The target was arsenate reductase.

Target sequence: MSTDNHWATDACTLPSEQQPLREAEFAELFAASLRSVERVAPTRLRLLLDASARAETVRLTEAESSCCSFFTFTIGEAAPGRIGVDIAVPRAQVPVLDGLARQASALVRP

Starting minibinder sequence: SPKRLEITITAEELSHSYRRIFNLAKELAGRELNYEDMANVSSAYLNGLKEARGASADHKVRIVFTQDEKGVVTMEAFLLN

Predicted structure:
Amino acid sequence: MSTDNHWATDACTLPSEQQPLREAEFAELFAASLRSVERVAPTRLRLLLDASARAETVRLTEAESSCCSFFTFTIGEAAPGRIGVDIAVPRAQVPVLDGLARQASALVRP
Amino acid sequence: SPKRLEITITAEELSHSYRRIFNLAKELAGRELNYEDMANVSSAYLNGLKEARGASADHKVRIVFTQDEKGVVTMEAFLLN
Repeated sequence: MSTDNHWATDACTLPSEQQPLREAEFAELFAASLRSVERVAPTRLRLLLDASARAETVRLTEAESSCCSFFTFTIGEAAPGRIGVDIAVPRAQVPVLDGLARQASALVRP
Repeated sequence: SPKRLEITITAEELSHSYRRIFNLAKELAGRELNYEDMANVSSAYLNGLKEARGASADHKVRIVFTQDEKGVVTMEAFLLN
């Protein structure tokens, strides 16, 4: 059984051939800048990133929101030198959030 | 015969390389990538990032792209000794 790391879904307006690239962009962001991952509820994930990643984080989350309206991203200052990203989905999209959370947990900086 | 392209970069460079990696895959294929190609490359890139987690910044990572007889692109990334 092949490993499938996809969390991007056909329910979004992003053409399916672009979904793997978006997933790779988030993976790169996480590997470079992600400091913690907290699942605060089945429908809600909280990320802590380096503040230097703010511009890229805003760009990627806005791009993702425009194609996948079920995501709600909230970005704000969390601590000196850190930004927080709160990610919420409706219950129907919990499996998508599960996939994103697995990717984040696999790449959070030690 | 299958086509092959390889590069060696550092673990630090890998964390900033998604665009370069997809461009190299497209260059190897000589065409726009389809879903299967992009999924293969994305999965391998993610696995490479996971393998490099905790490695020193200058640790070397080899990246190998291949295109088989059916035109399907795959990639592997692995840490060098």

Every structure and every effect on binding described here was predicted by computer, and none was measured.

The first trial introduced p.Arg53Trp into the binder and gave a poorer predicted binder than the starting design, which served as the initial reference. From its loop, Arg53 had rested against target Leu107, Val108 and Pro110 and formed a hydrogen bond to the backbone of Val108. The tryptophan variant could not be placed reliably on the target, so its contacts were unknown. A rigid indole was probably a poor substitute for a flexible side chain that offers both a nonpolar stem and a hydrogen-bonding tip.

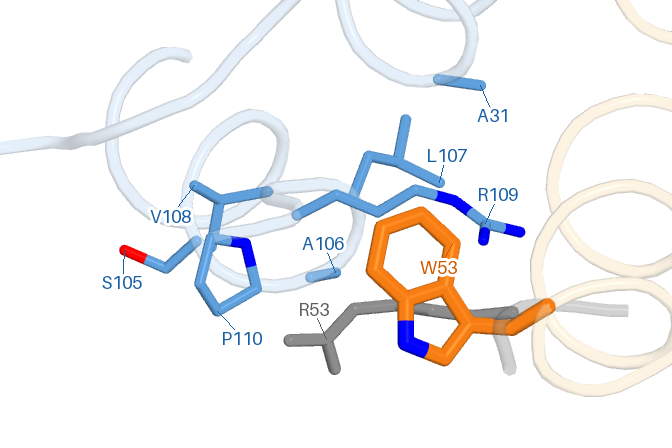
The p.Arg53Trp change, with the old side chain in gray, the new one in orange and target residues, including Leu107, Val108 and Pro110, in blue. The close-ups each come from a single predicted structure, whose polar contacts are dashed; the text goes by what most predictions agree on, which may be fewer bonds.

With p.Tyr18Pro, in the binder's first helix, predicted affinity decreased. Tyr18 had lain against target Leu21, Glu25 and Glu28, with one hydrogen bond to Glu25 and another from its backbone to Glu28. No dependable complex emerged for the variant. Proline lacks an amide hydrogen and restricts the main chain, so it may have removed the backbone bond along with the contacts of the ring.

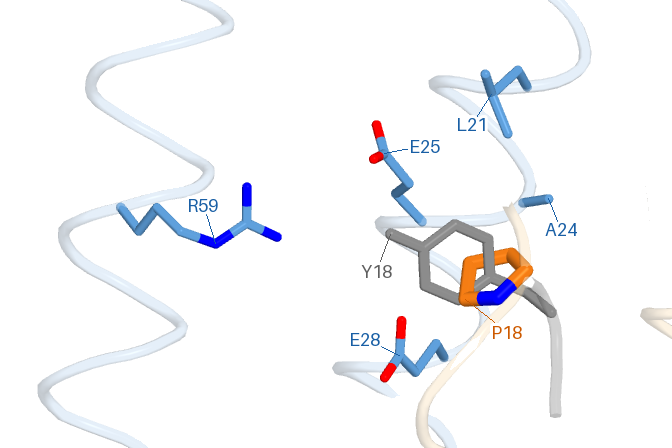
The p.Tyr18Pro change beside target Leu21, Ala24, Glu25 and Glu28.

The change p.Tyr35Phe, in the binder's second helix, was predicted to weaken binding. Tyr35 had covered target Ser16, Glu17 and Pro20, whereas the position of the phenylalanine variant on the target was uncertain. Only a hydroxyl group was removed, and no hydrogen bond had been assigned to it, so the contacts did not readily explain the result. A ring with a polar edge may simply suit the neighboring serine and glutamate better.

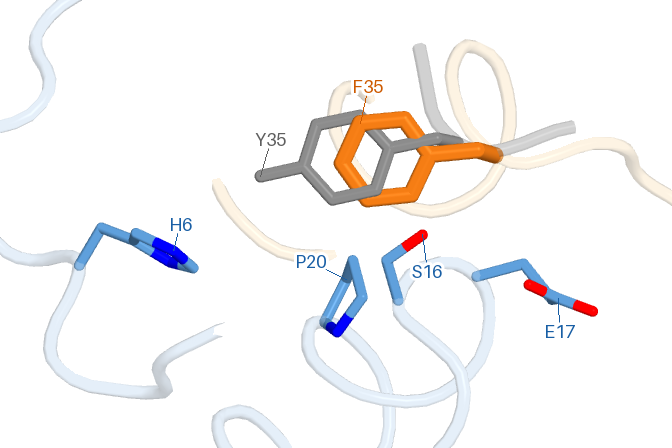
The p.Tyr35Phe change with target Ser16, Glu17 and Pro20.

Further along that helix, p.Lys50Tyr was expected to hurt binding. Lys50 had leaned on target Ala106, and with tyrosine in its place the model found no convincing way to dock the binder. The slender lysine chain presumably fitted beside this target helix more easily than a broad ring could. The starting design remained the reference.

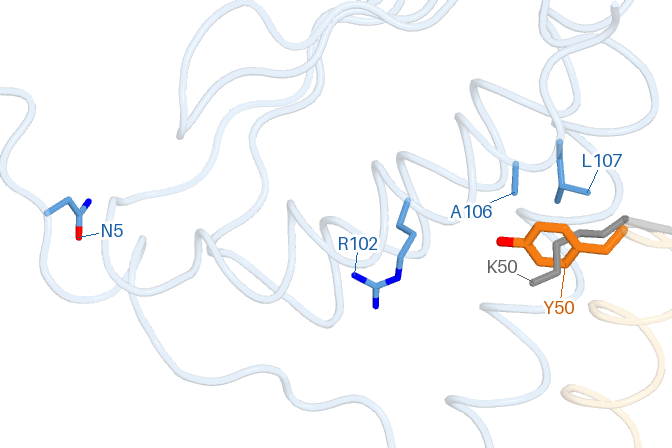
The p.Lys50Tyr change near target Asn5, Arg102, Ala106 and Leu107.

The next trial, p.Ser15Arg in the first helix, produced a far better predicted binder. Ser15 had only grazed target Glu28, Ala31 and Ala32, while arginine settled against both alanines. Its longer hydrocarbon stem probably covered a small nonpolar patch that serine could hardly reach. The new positive charge lay close to target Arg109, but any repulsion was evidently outweighed. This variant became the reference.

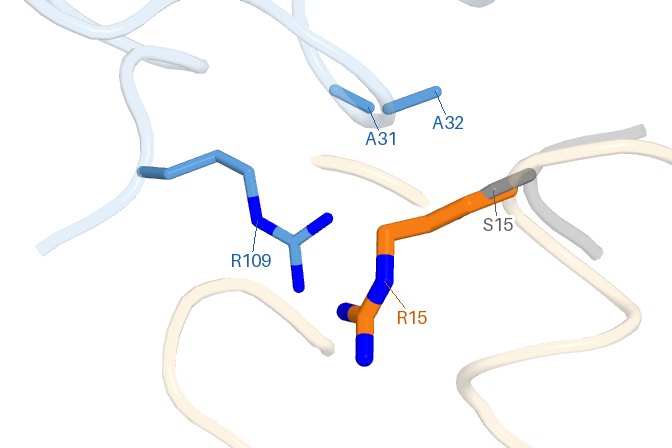
The p.Ser15Arg change with target Ala31, Ala32 and Arg109.

On the Arg15 background, p.Ser17Asp decreased predicted affinity. This first-helix position kept its backbone hydrogen bond to target Glu28, but other contacts shifted. Binder Tyr18 lost contact with target Ala24, and binder Met38 with target Glu17, while binder Tyr45 gave up its hydrogen bond to target Glu28 and gained contact with Ala24. A carboxylate near Glu28 may have been unwelcome, although the scattered losses also suggested that the binder sat differently.

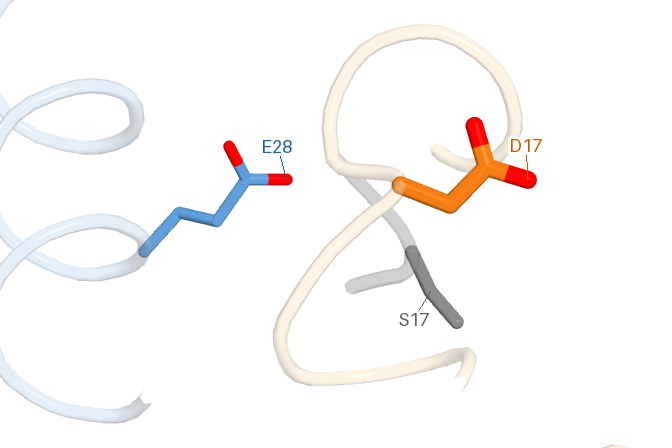
The p.Ser17Asp change beside target Glu28.

A neutral replacement at the same position, p.Ser17Thr, was predicted to weaken binding greatly. The backbone bond to target Glu28 again survived, and the contacts of binder Tyr18 with target Ala24 and binder Met38 with target Glu17 again disappeared. Charge could not explain this outcome. An inference that fitted both replacements was that the site favored the small size of serine, with even one added methyl group disturbing the fit of the helix.

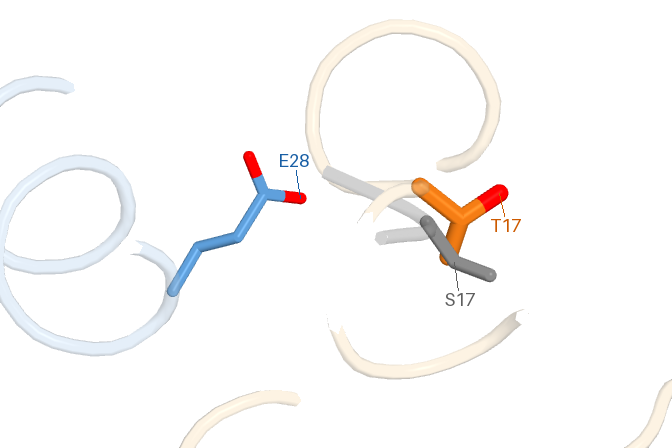
The p.Ser17Thr change beside target Glu28.

The neighboring change p.His16Met gave a much poorer predicted binder. In the reference, His16 made only glancing contact with target Glu28 and Ala32, and methionine merely brushed Glu28. The clearer losses lay elsewhere: binder Arg15 left target Ala32, binder Arg53 left target Leu107, and binder Tyr45 lost its hydrogen bond to target Glu28. Histidine may therefore have helped to position the interface while contributing little surface to it.

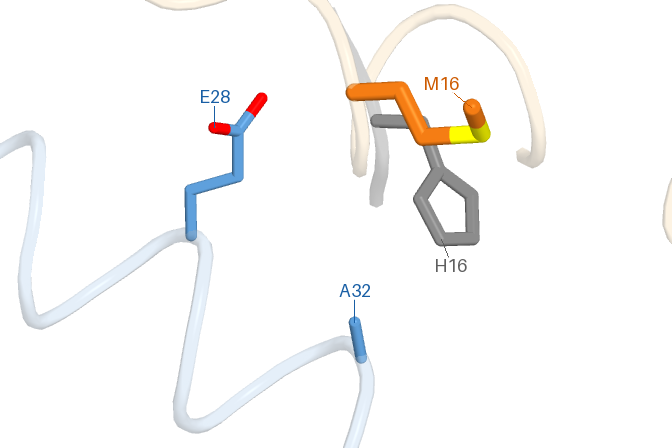
The p.His16Met change with target Glu28 and Ala32.

In the second helix, p.Lys50Arg was expected to hurt binding. The positive charge was preserved, but the close contact of lysine with target Ala106 gave way to marginal contacts with Ala106 and Leu107. Taken with the tyrosine trial, this suggested that the narrow shape of lysine mattered and that charge alone was insufficient.

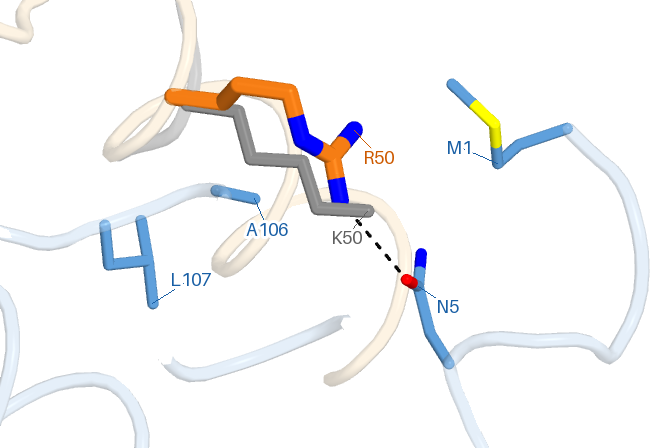
The p.Lys50Arg change near target Met1, Asn5, Ala106 and Leu107.

Predicted affinity decreased sharply with p.His16Tyr. Tyrosine lay against target Ala32, which histidine had only skimmed, so the contacts did not account for the loss. Both replacements at binder position 16 had now fared badly, perhaps because neither reproduced the compact, polar imidazole ring. The reference still carried p.Ser15Arg alone.

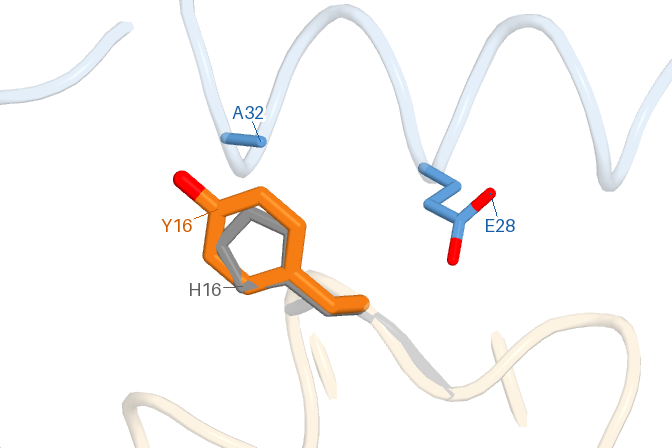
The p.His16Tyr change with target Glu28 and Ala32.

The second-helix change p.Met38Glu was predicted to strengthen binding. Met38 had contacted target Glu17 and Leu21, whereas glutamate contacted Pro20 and Leu21. Its methylene groups could plausibly meet these nonpolar residues while its carboxylate stayed in water, away from target Glu17. No new hydrogen bond or salt bridge appeared, so this explanation remained tentative. Glu38 joined Arg15 in the reference.

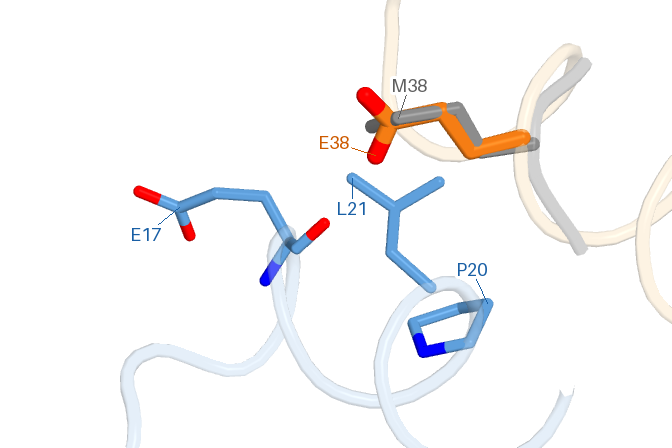
The p.Met38Glu change with target Glu17, Pro20 and Leu21.

Made from that design, p.Arg15Leu yielded a far poorer predicted binder. Arg15 had covered target Ala31 and Ala32 near the like charge of target Arg109, and the leucine variant had no trustworthy bound arrangement. Leucine is nonpolar and would have removed any repulsion, yet that was not enough. Since serine had also been inferior, the position probably needed the reach of arginine, or its pairing of a nonpolar stem with a soluble tip.

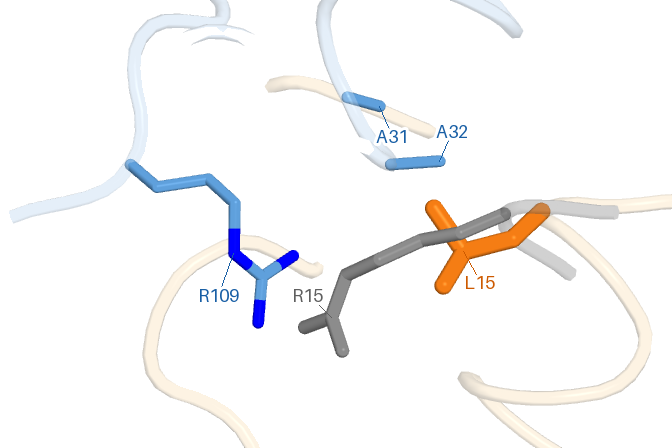
The p.Arg15Leu change with target Ala31, Ala32 and Arg109.

Earlier in the first helix, p.Glu12Gly was expected to hurt binding severely. Glu12 had made only slight contact with target Arg109, and the glycine variant could not be positioned with confidence. So small a contact hardly explained so large an effect. Glycine may have destabilized the helix, and removing the negative charge may have left binder Arg15 and target Arg109 less well compensated.

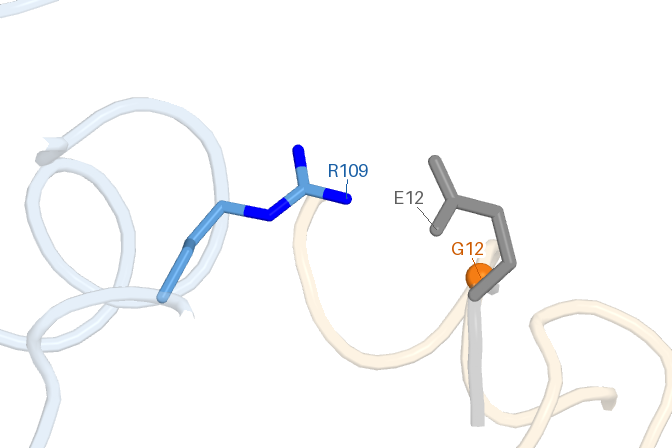
The p.Glu12Gly change beside target Arg109.

With p.Ser17Lys, predicted affinity decreased markedly. The backbone hydrogen bond to target Glu28 persisted amid a wider rearrangement. Binder His16 and Tyr45 gained contacts with target Ala32 and Ala24, respectively, and binder Tyr18 gained a hydrogen bond to target Glu25. Against this, binder Glu38 parted from target Leu21, binder Arg53 parted from target Leu107, and Tyr45 lost its hydrogen bond to target Glu28. Acidic, neutral and basic replacements had all fallen short of serine, supporting the inference that size mattered more than charge.

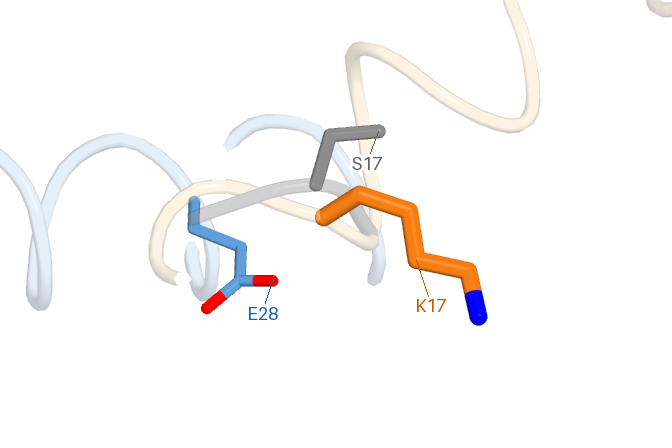
The p.Ser17Lys change beside target Glu28.

At the adjacent position, p.Tyr18Val gave a better predicted binder. Tyrosine had touched target Leu21, Ala24, Glu25 and Glu28, and valine retained all but Leu21, along with the backbone hydrogen bond to Glu28. Elsewhere, binder Glu38 lost contact with target Leu21, binder Tyr45 lost its hydrogen bond to target Glu28, and binder Arg19 came near the like charge of target Arg59. These shifts offered no obvious reason for a gain. The contrast with proline did suggest that the ring was dispensable, provided that the backbone could still donate its hydrogen bond. Val18 was carried into the reference.

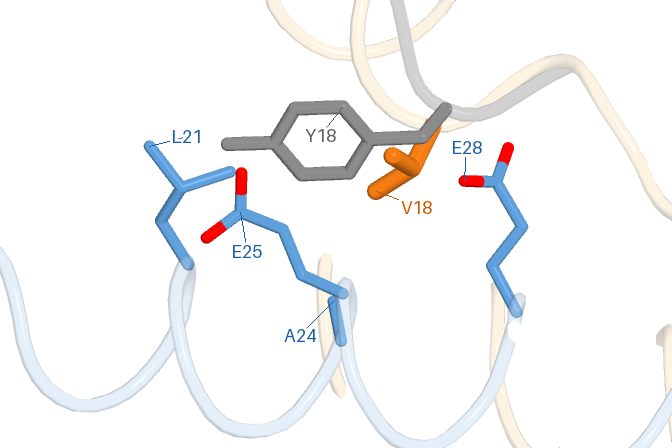
The p.Tyr18Val change with target Leu21, Ala24, Glu25 and Glu28.

The change p.Glu36Asp, in the second helix, left predicted affinity essentially unchanged. Glu36 had no consistent contact with the target, and aspartate only just reached target Met1. Shortening a peripheral side chain while keeping its charge apparently mattered little, and the change was not retained.

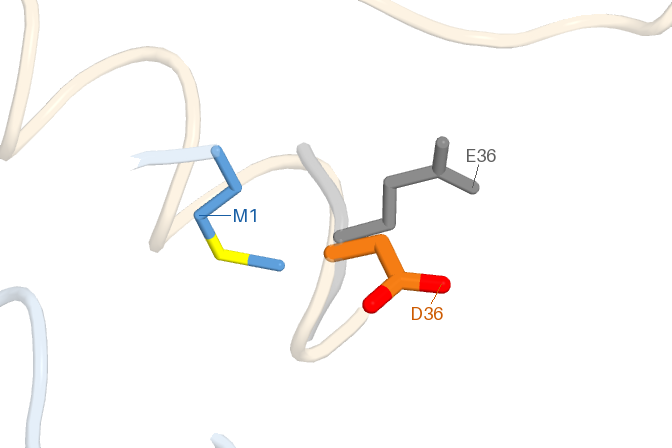
The p.Glu36Asp change near target Met1.

The best design of the series combined p.Ser15Arg, p.Tyr18Val and p.Met38Glu. It was a far better predicted binder than the starting design, and its interface was modelled with confidence.

Its sequence was: SPKRLEITITAEELRHSVRRIFNLAKELAGRELNYEDEANVSSAYLNGLKEARGASADHKVRIVFTQDEKGVVTMEAFLLN

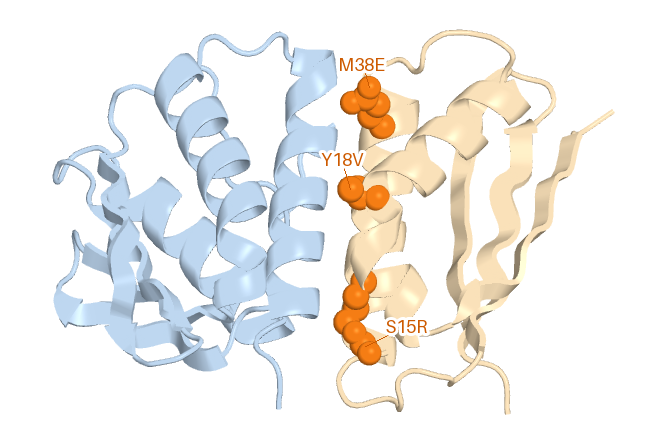
The final complex, with the target in pale blue, the binder in pale orange and the side chains that differ from the start as orange spheres.

Overall, the predictions favored a binder that laid two helices along the target stretch from Ser16 to Ala32 and also reached the target's C-terminal segment. In the binder's first helix, they favored a long arginine at position 15 over target Ala31 and Ala32, a small serine at 17, and a compact valine at 18 against target Ala24, Glu25 and Glu28. The backbones of positions 17 and 18 both formed hydrogen bonds to target Glu28. In the second helix and the following loop, the preferred binder residues were Tyr35 and Glu38 around target Pro20, a slender Lys50 against target Ala106, and Arg53, which met target Leu107 and Pro110 and bonded to the backbone of Val108.

Other binder positions carried contacts but were never varied, so their preferences remained untested. Phe22 met target Leu21 and Ala24, Ser42 bonded to the backbone of target Pro20, Tyr45 lay on target Glu28, Leu46 touched target Asn5 and Leu107, and Leu49 covered target Ala27 and Ala31.

In the binder, the predictions disfavored glycine at 12, serine or leucine at 15, methionine or tyrosine in place of His16, each larger residue tried at 17, proline at 18, and aromatic replacements at 50 and 53. They also disfavored the seemingly conservative threonine at 17, phenylalanine at 35 and arginine at 50, suggesting that this surface rewarded particular side-chain shapes more than added bulk or hydrophobicity.